The target was a kinase from Microbacteriaceae: MLVQVCGLPGSGKSTLSSALADALSAPSLRVDAIEAAMWKYGIPRSQSGIAAYSVMHALAVPDLRRGLTVVADAVSGVEAARAGWVSTAEAAGVPLRVVEVVCPDLEEHRRRVEERENDLPGFVLPTWDEVERVRAEYEPRTDERLVVDSTRPLEETVREALDFVRGLS

The starting design was a 73-residue minibinder: SFDNITVEEVKAEMDELEAMIGRIKRPLLREVAKDYLDKLRKALDADQGAESRRIIMFLVDAVKQRVESIIKQ

Here is the predicted structure of the unmutated complex.
Amino acid sequence: MLVQVCGLPGSGKSTLSSALADALSAPSLRVDAIEAAMWKYGIPRSQSGIAAYSVMHALAVPDLRRGLTVVADAVSGVEAARAGWVSTAEAAGVPLRVVEVVCPDLEEHRRRVEERENDLPGFVLPTWDEVERVRAEYEPRTDERLVVDSTRPLEETVREALDFVRGLS
Amino acid sequence: SFDNITVEEVKAEMDELEAMIGRIKRPLLREVAKDYLDKLRKALDADQGAESRRIIMFLVDAVKQRVESIIKQ
């Protein structure tokens, strides 16, 4: 199956997606790491967003077609990005499971963005102002998905996500 | 600077990726990663200059990211 972990920058996507991928014994892909590689080799930030999603799709499809689960960590804030994950799952002939990570405590979300250590060489962490712009552009969605509150303990949120992707919740 | 990436530097990064692929214990995952590397080696053999080498290098890093996620498990 394809597991798409989405949400605003600093919401806790990468923490949940890493733990979920480990529990599923699944390869994982992070759009931020692919963008960082693009920037490192001279692809400008104005062009890297859409291109990075396309690279993630291309890396995911062979694994999915071989019966492997793939966890994909990306903001997916607009319909075009969301439709891309649907199309990728369809092209591979596998189910799509969407897990949206939210941090509803605004003060905590800001703290995470401003105090976050960069675990991706070459990636430029967003400022709070940049996250607020992404929030303003983040389209409402009504599709079937799990919404996870990342202010809860990680073990609880990982369990909930596992039950969901395995069809137990 | 990344604008002056040599063929030798790209080969060194591909050799590192090959060693990482060899650490994958699950044969199916190793096979997929090796297929990506084989395509990247062919692209370097066709080498069309510094721009081509930059593109190949970012693709090597993307495949390394996938491989790292598997090895860490």

The site ran from a helical patch around target K40 and Y41, across target L59, D63 and R66, to a loop and strand around target P27. The binder covered it mainly with its second and third helices. All structures and binding effects described here were computed, and none was measured. Each candidate was compared with the reference, the best design up to that point, and residues belong to the binder unless marked as the target's.

The first candidate was L28E/F58M/D61R/Q65F. L28 had touched target R66 and L68, F58 the hydrophobic patch around target M38, and Q65 target A33, while D61 paired with target K40. Computed binding fell sharply, and no reliable pose emerged. Repulsion between R61 and target K40 may have contributed, though the four effects could not be separated.

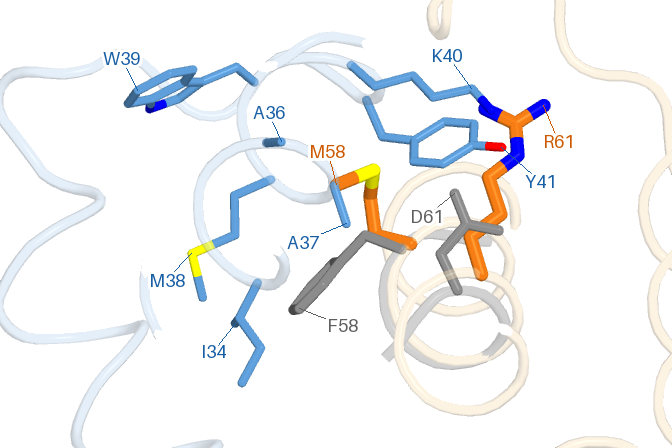
F58M/D61R is overlaid on the reference pose near target M38, K40 and Y41, with old side chains gray, new ones orange and target residues blue. Throughout, dashed lines are the polar contacts of just the one model drawn; some don't hold up in repeat predictions, and the text doesn't count them.

F2Y/Y36V/Q65N altered residues that had rested on target K40 and Y41, target L59 and target A33, respectively. The result was a large predicted loss. The binder could not be placed with confidence, leaving no contacts to explain it.

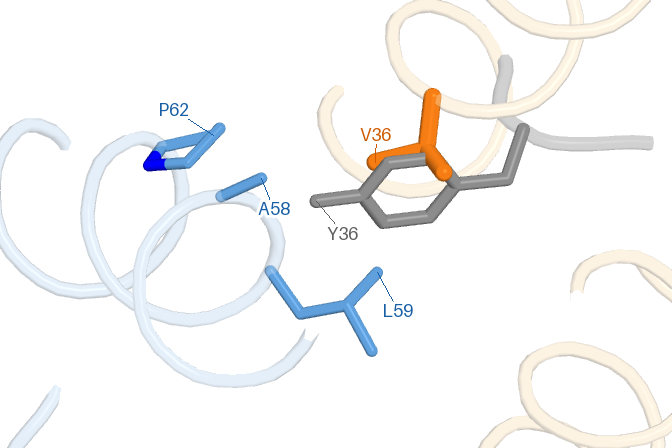
Y36V is shown beside target A58, L59 and P62.

I70V shortened a third-helix side chain lying against target P27. It was predicted to be helpful and entered the reference. Valine kept the same contact, so the smaller group perhaps fitted the proline ring more comfortably.

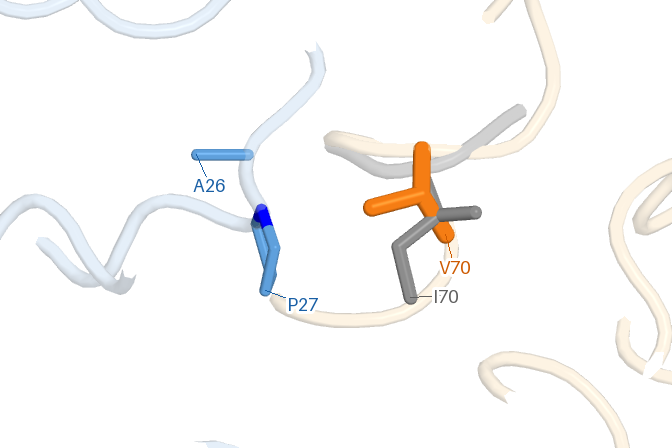
I70V is shown with target A26 and P27.

F2P/Y36K/F58M replaced three aromatics: F2 on target K40 and Y41, Y36 on target L59 and P62, and F58 on target A37, M38, Y41 and I43. Computed binding went up, and all three replacements were kept. P2 still touched target Y41, and M58 covered most of the old patch. K36 retained a hydrogen bond to the backbone of target L59 and added a salt bridge to target D63, a plausible contribution that was not tested alone.

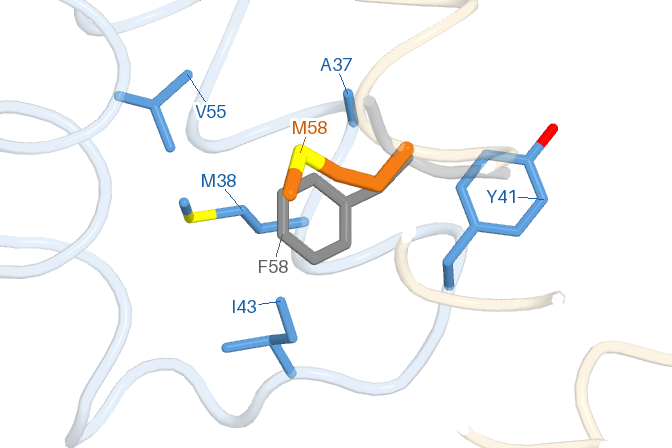
F58M is shown among target A37, M38, Y41 and I43.

In V32Q/D61V, the old valine had leaned on target R66 and L68, and the aspartate had paired with target K40. Predicted binding was about the same, so the reference stood. Q32 formed hydrogen bonds to target P62, D63 and R66, while V61 lay against target A37 and Y41. The new bonds may have offset the lost salt bridge.

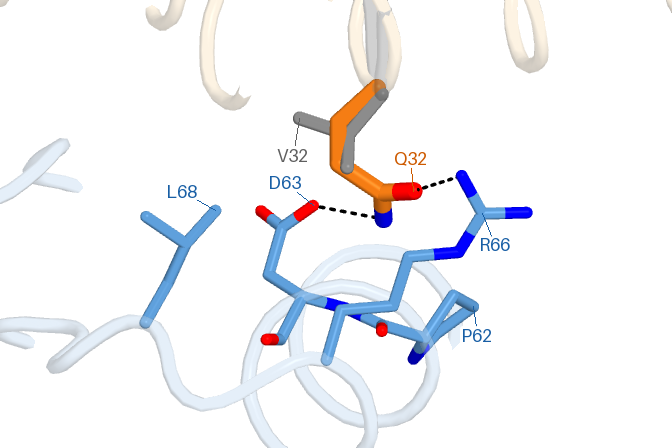
V32Q is shown with target P62, D63, R66 and L68.

Next came R26E/L28M/M57V/R66V. R26 had bonded to the backbone of target S25, L28 had touched target R66 and L68, M57 target Y41, and binder R66 had paired with target D63. The set was predicted to be harmless but was not adopted. Both polar links disappeared, as did the contact of binder L29 with target P27, whereas M28 and V57 kept their partners. Neither arginine seemed indispensable in this combination.

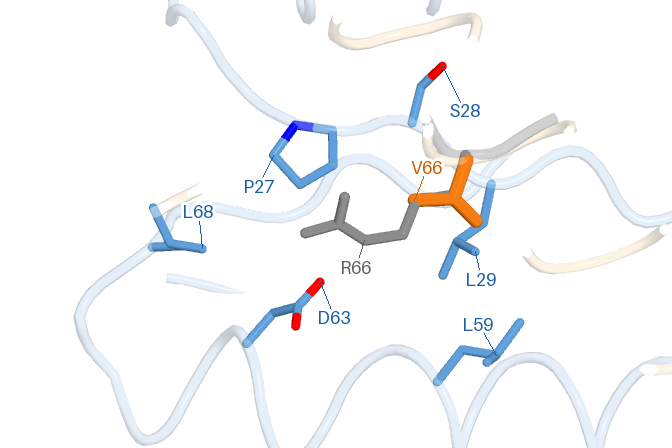
Binder R66V is shown near target P27, L29 and D63.

R54W/M58K/L59K changed third-helix residues that had met the backbone of target Y41, the patch around target M38, and target V55, respectively. It was predicted to diminish binding greatly, with no dependable pose. The cost of burying two lysines against a nonpolar surface was a likely factor.

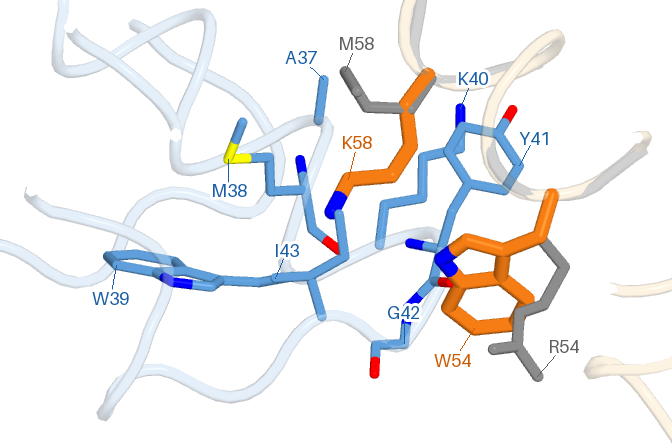
R54W/M58K is overlaid on the reference pose beside target M38, Y41 and I43.

D35L replaced a second-helix aspartate that formed a salt bridge with target R66. This alone produced a large predicted loss. Leucine only grazed the arginine, and binder L59 lost contact with target V55. The carboxylate apparently supplied an anchor that a hydrocarbon of similar size could not.

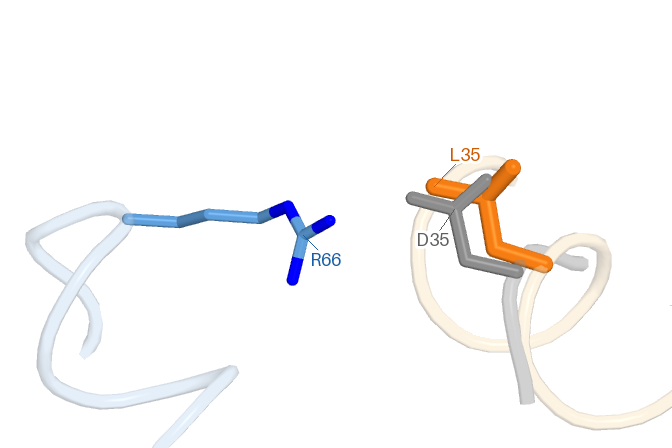
D35L is shown opposite target R66.

L29S/D35E/K36R/R54E involved the packing of binder L29 on target P27 and L68, the salt bridges of D35 and K36 to target R66 and D63, and the backbone bond from R54 to target Y41. Computed binding dropped steeply. No trustworthy pose remained to show why, although serine would offer much less hydrophobic surface than leucine.

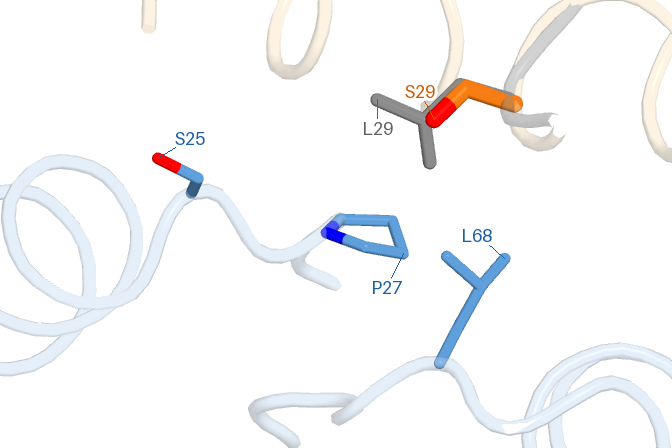
Binder L29S is overlaid on the reference pose near target S25, P27 and L68.

Before K36Q/Q65H, the lysine had engaged target L59 and D63, and the glutamine target A33. The pair brought a predicted gain and was carried forward. Q36 made little contact, but H65 lay against target L29, R30 and A33 and bonded to the backbone of target R30. V32 also shifted from target L68 to target P62. The histidine's broader contact may have outweighed the lost salt bridge, though neither replacement was tested alone.

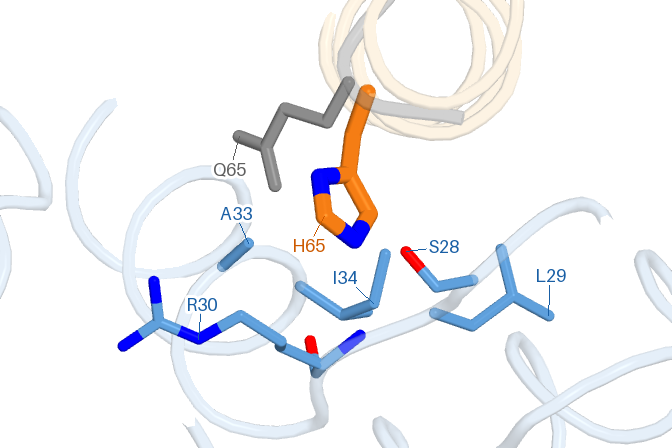
Q65H is shown with target L29, R30 and A33.

L28R/A62V changed a leucine resting on target R66 and L68 and an alanine just within reach of target I34, V55 and L59. It was predicted to be very harmful. R28 bonded to the backbone of target R66 and V62 met target I34, but E31 lost its salt bridge to target R66, V32 left target P62, and M58 left target I43. The larger side chains may have disturbed the seating of both helices.

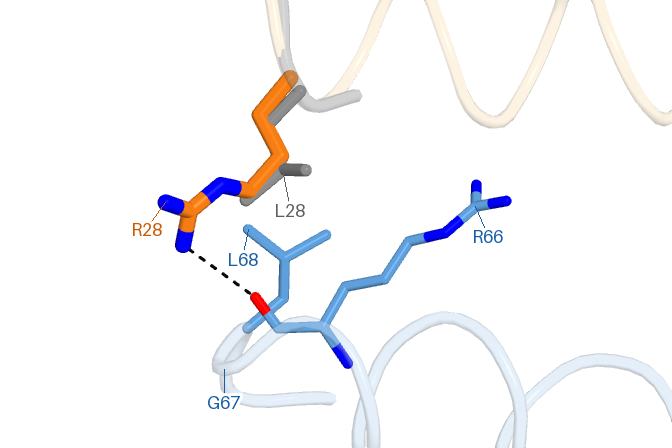
L28R is shown beside target R66, G67 and L68.

D35Y/Q36I/Q73F replaced the aspartate paired with target R66, a glutamine brushing target L59 and P62, and the terminal glutamine, which touched target S25 and bonded to the backbone of target A26. A large predicted loss followed, and the pose became uncertain. Removal of the D35 carboxylate, as in D35L, may have been enough to account for it.

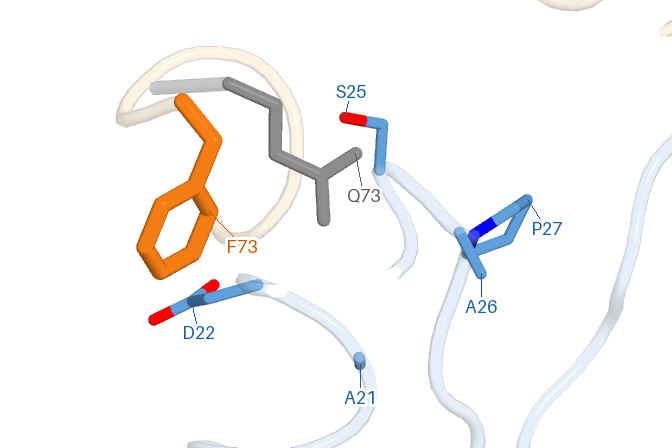
Q73F is overlaid on the reference pose near target A21, S25 and A26.

R66Y replaced the binder arginine that lay on target P27 and L29 and paired with target D63. Computed binding went down sharply. Tyrosine kept those neighbors, with a hydrogen bond in place of the salt bridge, and V32 lost target P62. Since valine had been tolerated here in an earlier combination, a poor fit of the ring in this reference seemed likelier than loss of charge alone.

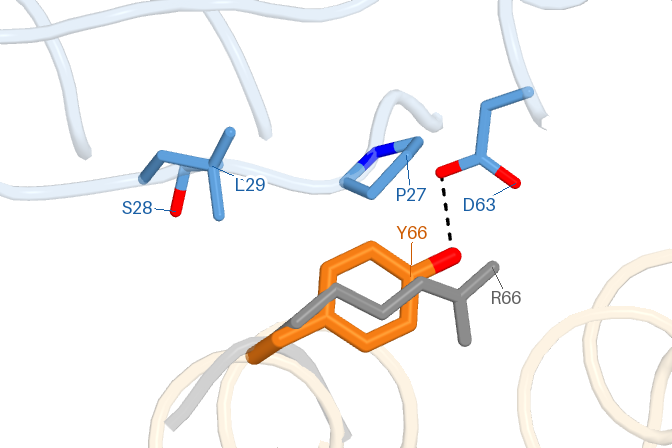
Binder R66Y is shown with target P27, L29 and D63.

D61E lengthened the third-helix acid that paired with target K40 and touched target Y41. Computed binding hardly moved, and aspartate stayed. Glutamate preserved both interactions and also reached target A37, suggesting room for either length.

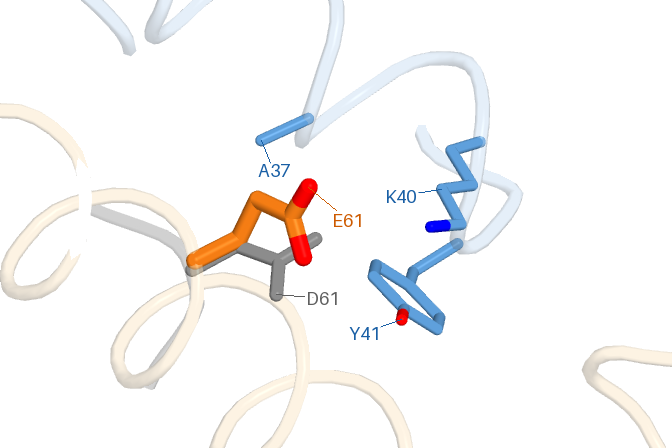
D61E is shown beside target A37, K40 and Y41.

In R54V, the outgoing arginine had hydrogen-bonded to the backbone of target Y41. The replacement was predicted to diminish binding. Valine lay against that tyrosine, but M58 lost its own contact with it. A short nonpolar side chain cannot donate the hydrogen bond, which probably helped hold this end of the third helix.

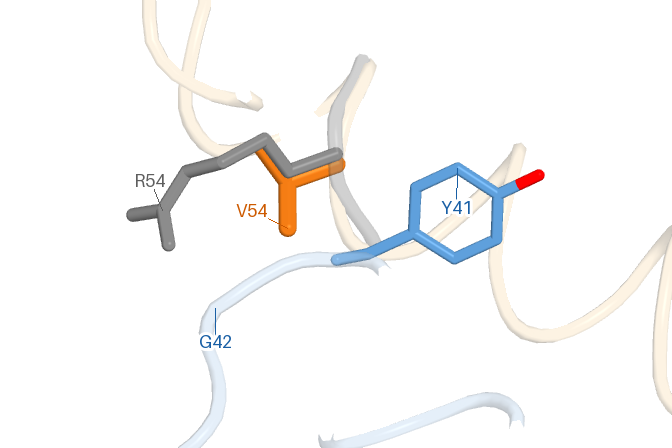
R54V is shown with target Y41 and G42.

E31P changed a second-helix glutamate that lay along target R66 and formed a salt bridge with it. The predicted loss was large. Proline scarcely reached the arginine, and both L28 and D35 lost their interactions with it. Lacking a backbone amide hydrogen, proline likely distorted the helix that positioned all three.

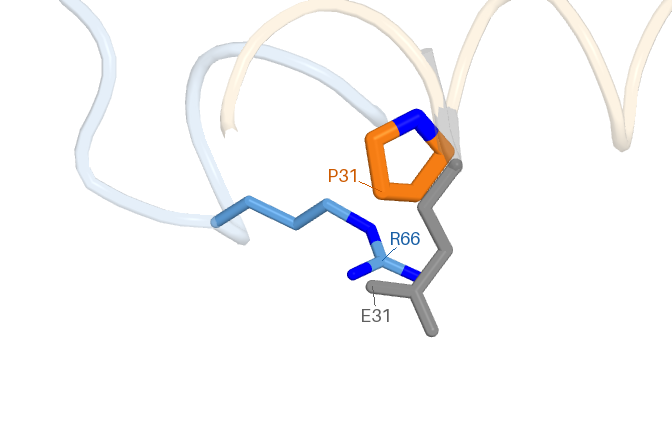
E31P is shown opposite target R66.

E18A/V32A/Q36K/R66Y spanned all three helices. E18 had no consistent partner on the target, V32 touched target P62 and R66, Q36 skimmed target L59 and P62, and binder R66 met target P27, L29 and D63. The combination was predicted to boost binding and became the reference. K36 regained its backbone bond to target L59 and salt bridge to target D63, while Y66 made the same contacts as when tried alone. A18 stayed off the interface, A32 made only slight contact, Q73 gained target D22, and L28 lost target R66. The smaller A32 may have made room for the ring while K36 supplied the missing charge, but no candidate separated these effects.

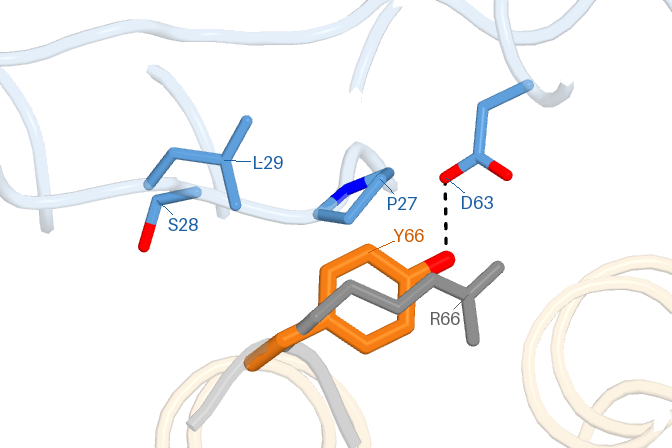
Binder R66Y is shown among target P27, S28, L29 and D63.

That candidate was the best overall, with a large predicted gain over the start. It carried F2P/E18A/V32A/Y36K/F58M/Q65H/R66Y/I70V, and its modelled interface was confident.

The final sequence was: SPDNITVEEVKAEMDELAAMIGRIKRPLLREAAKDKLDKLRKALDADQGAESRRIIMMLVDAVKHYVESVIKQ

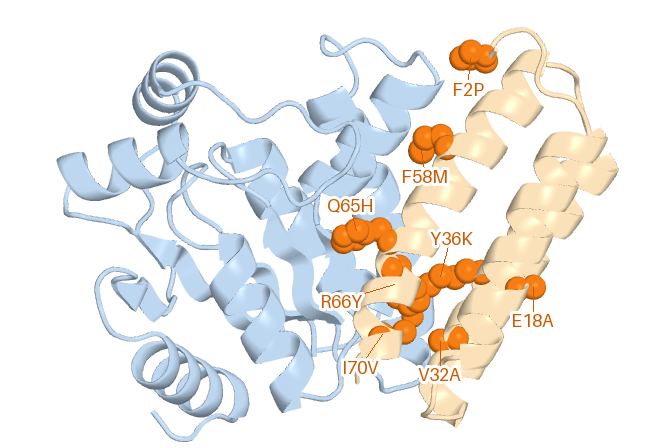
The whole final complex is shown with the target pale blue, the binder pale orange and side chains that differ from the start as orange spheres.

The predictions favored an unbroken second helix with aspartate at 35 facing target R66, and an arginine at 54 reaching the backbone of target Y41. Nonpolar side chains covered the hydrophobic surfaces: binder L28 and L29 at target L68, M58 on the patch around target M38, binder L59 at target V55, and valine in preference to isoleucine at 70 against target P27. Every reference offered target D63 a positive partner, from position 36 or 66. Histidine at 65 was favored as part of a pair, and tyrosine at 66 only in the combination that included A32 and K36. Position 61 accepted either acid opposite target K40. The clearest things to avoid were proline at 31, leucine at 35 and valine at 54; combined replacements also argued, less directly, against charges at 28, 58 and 59.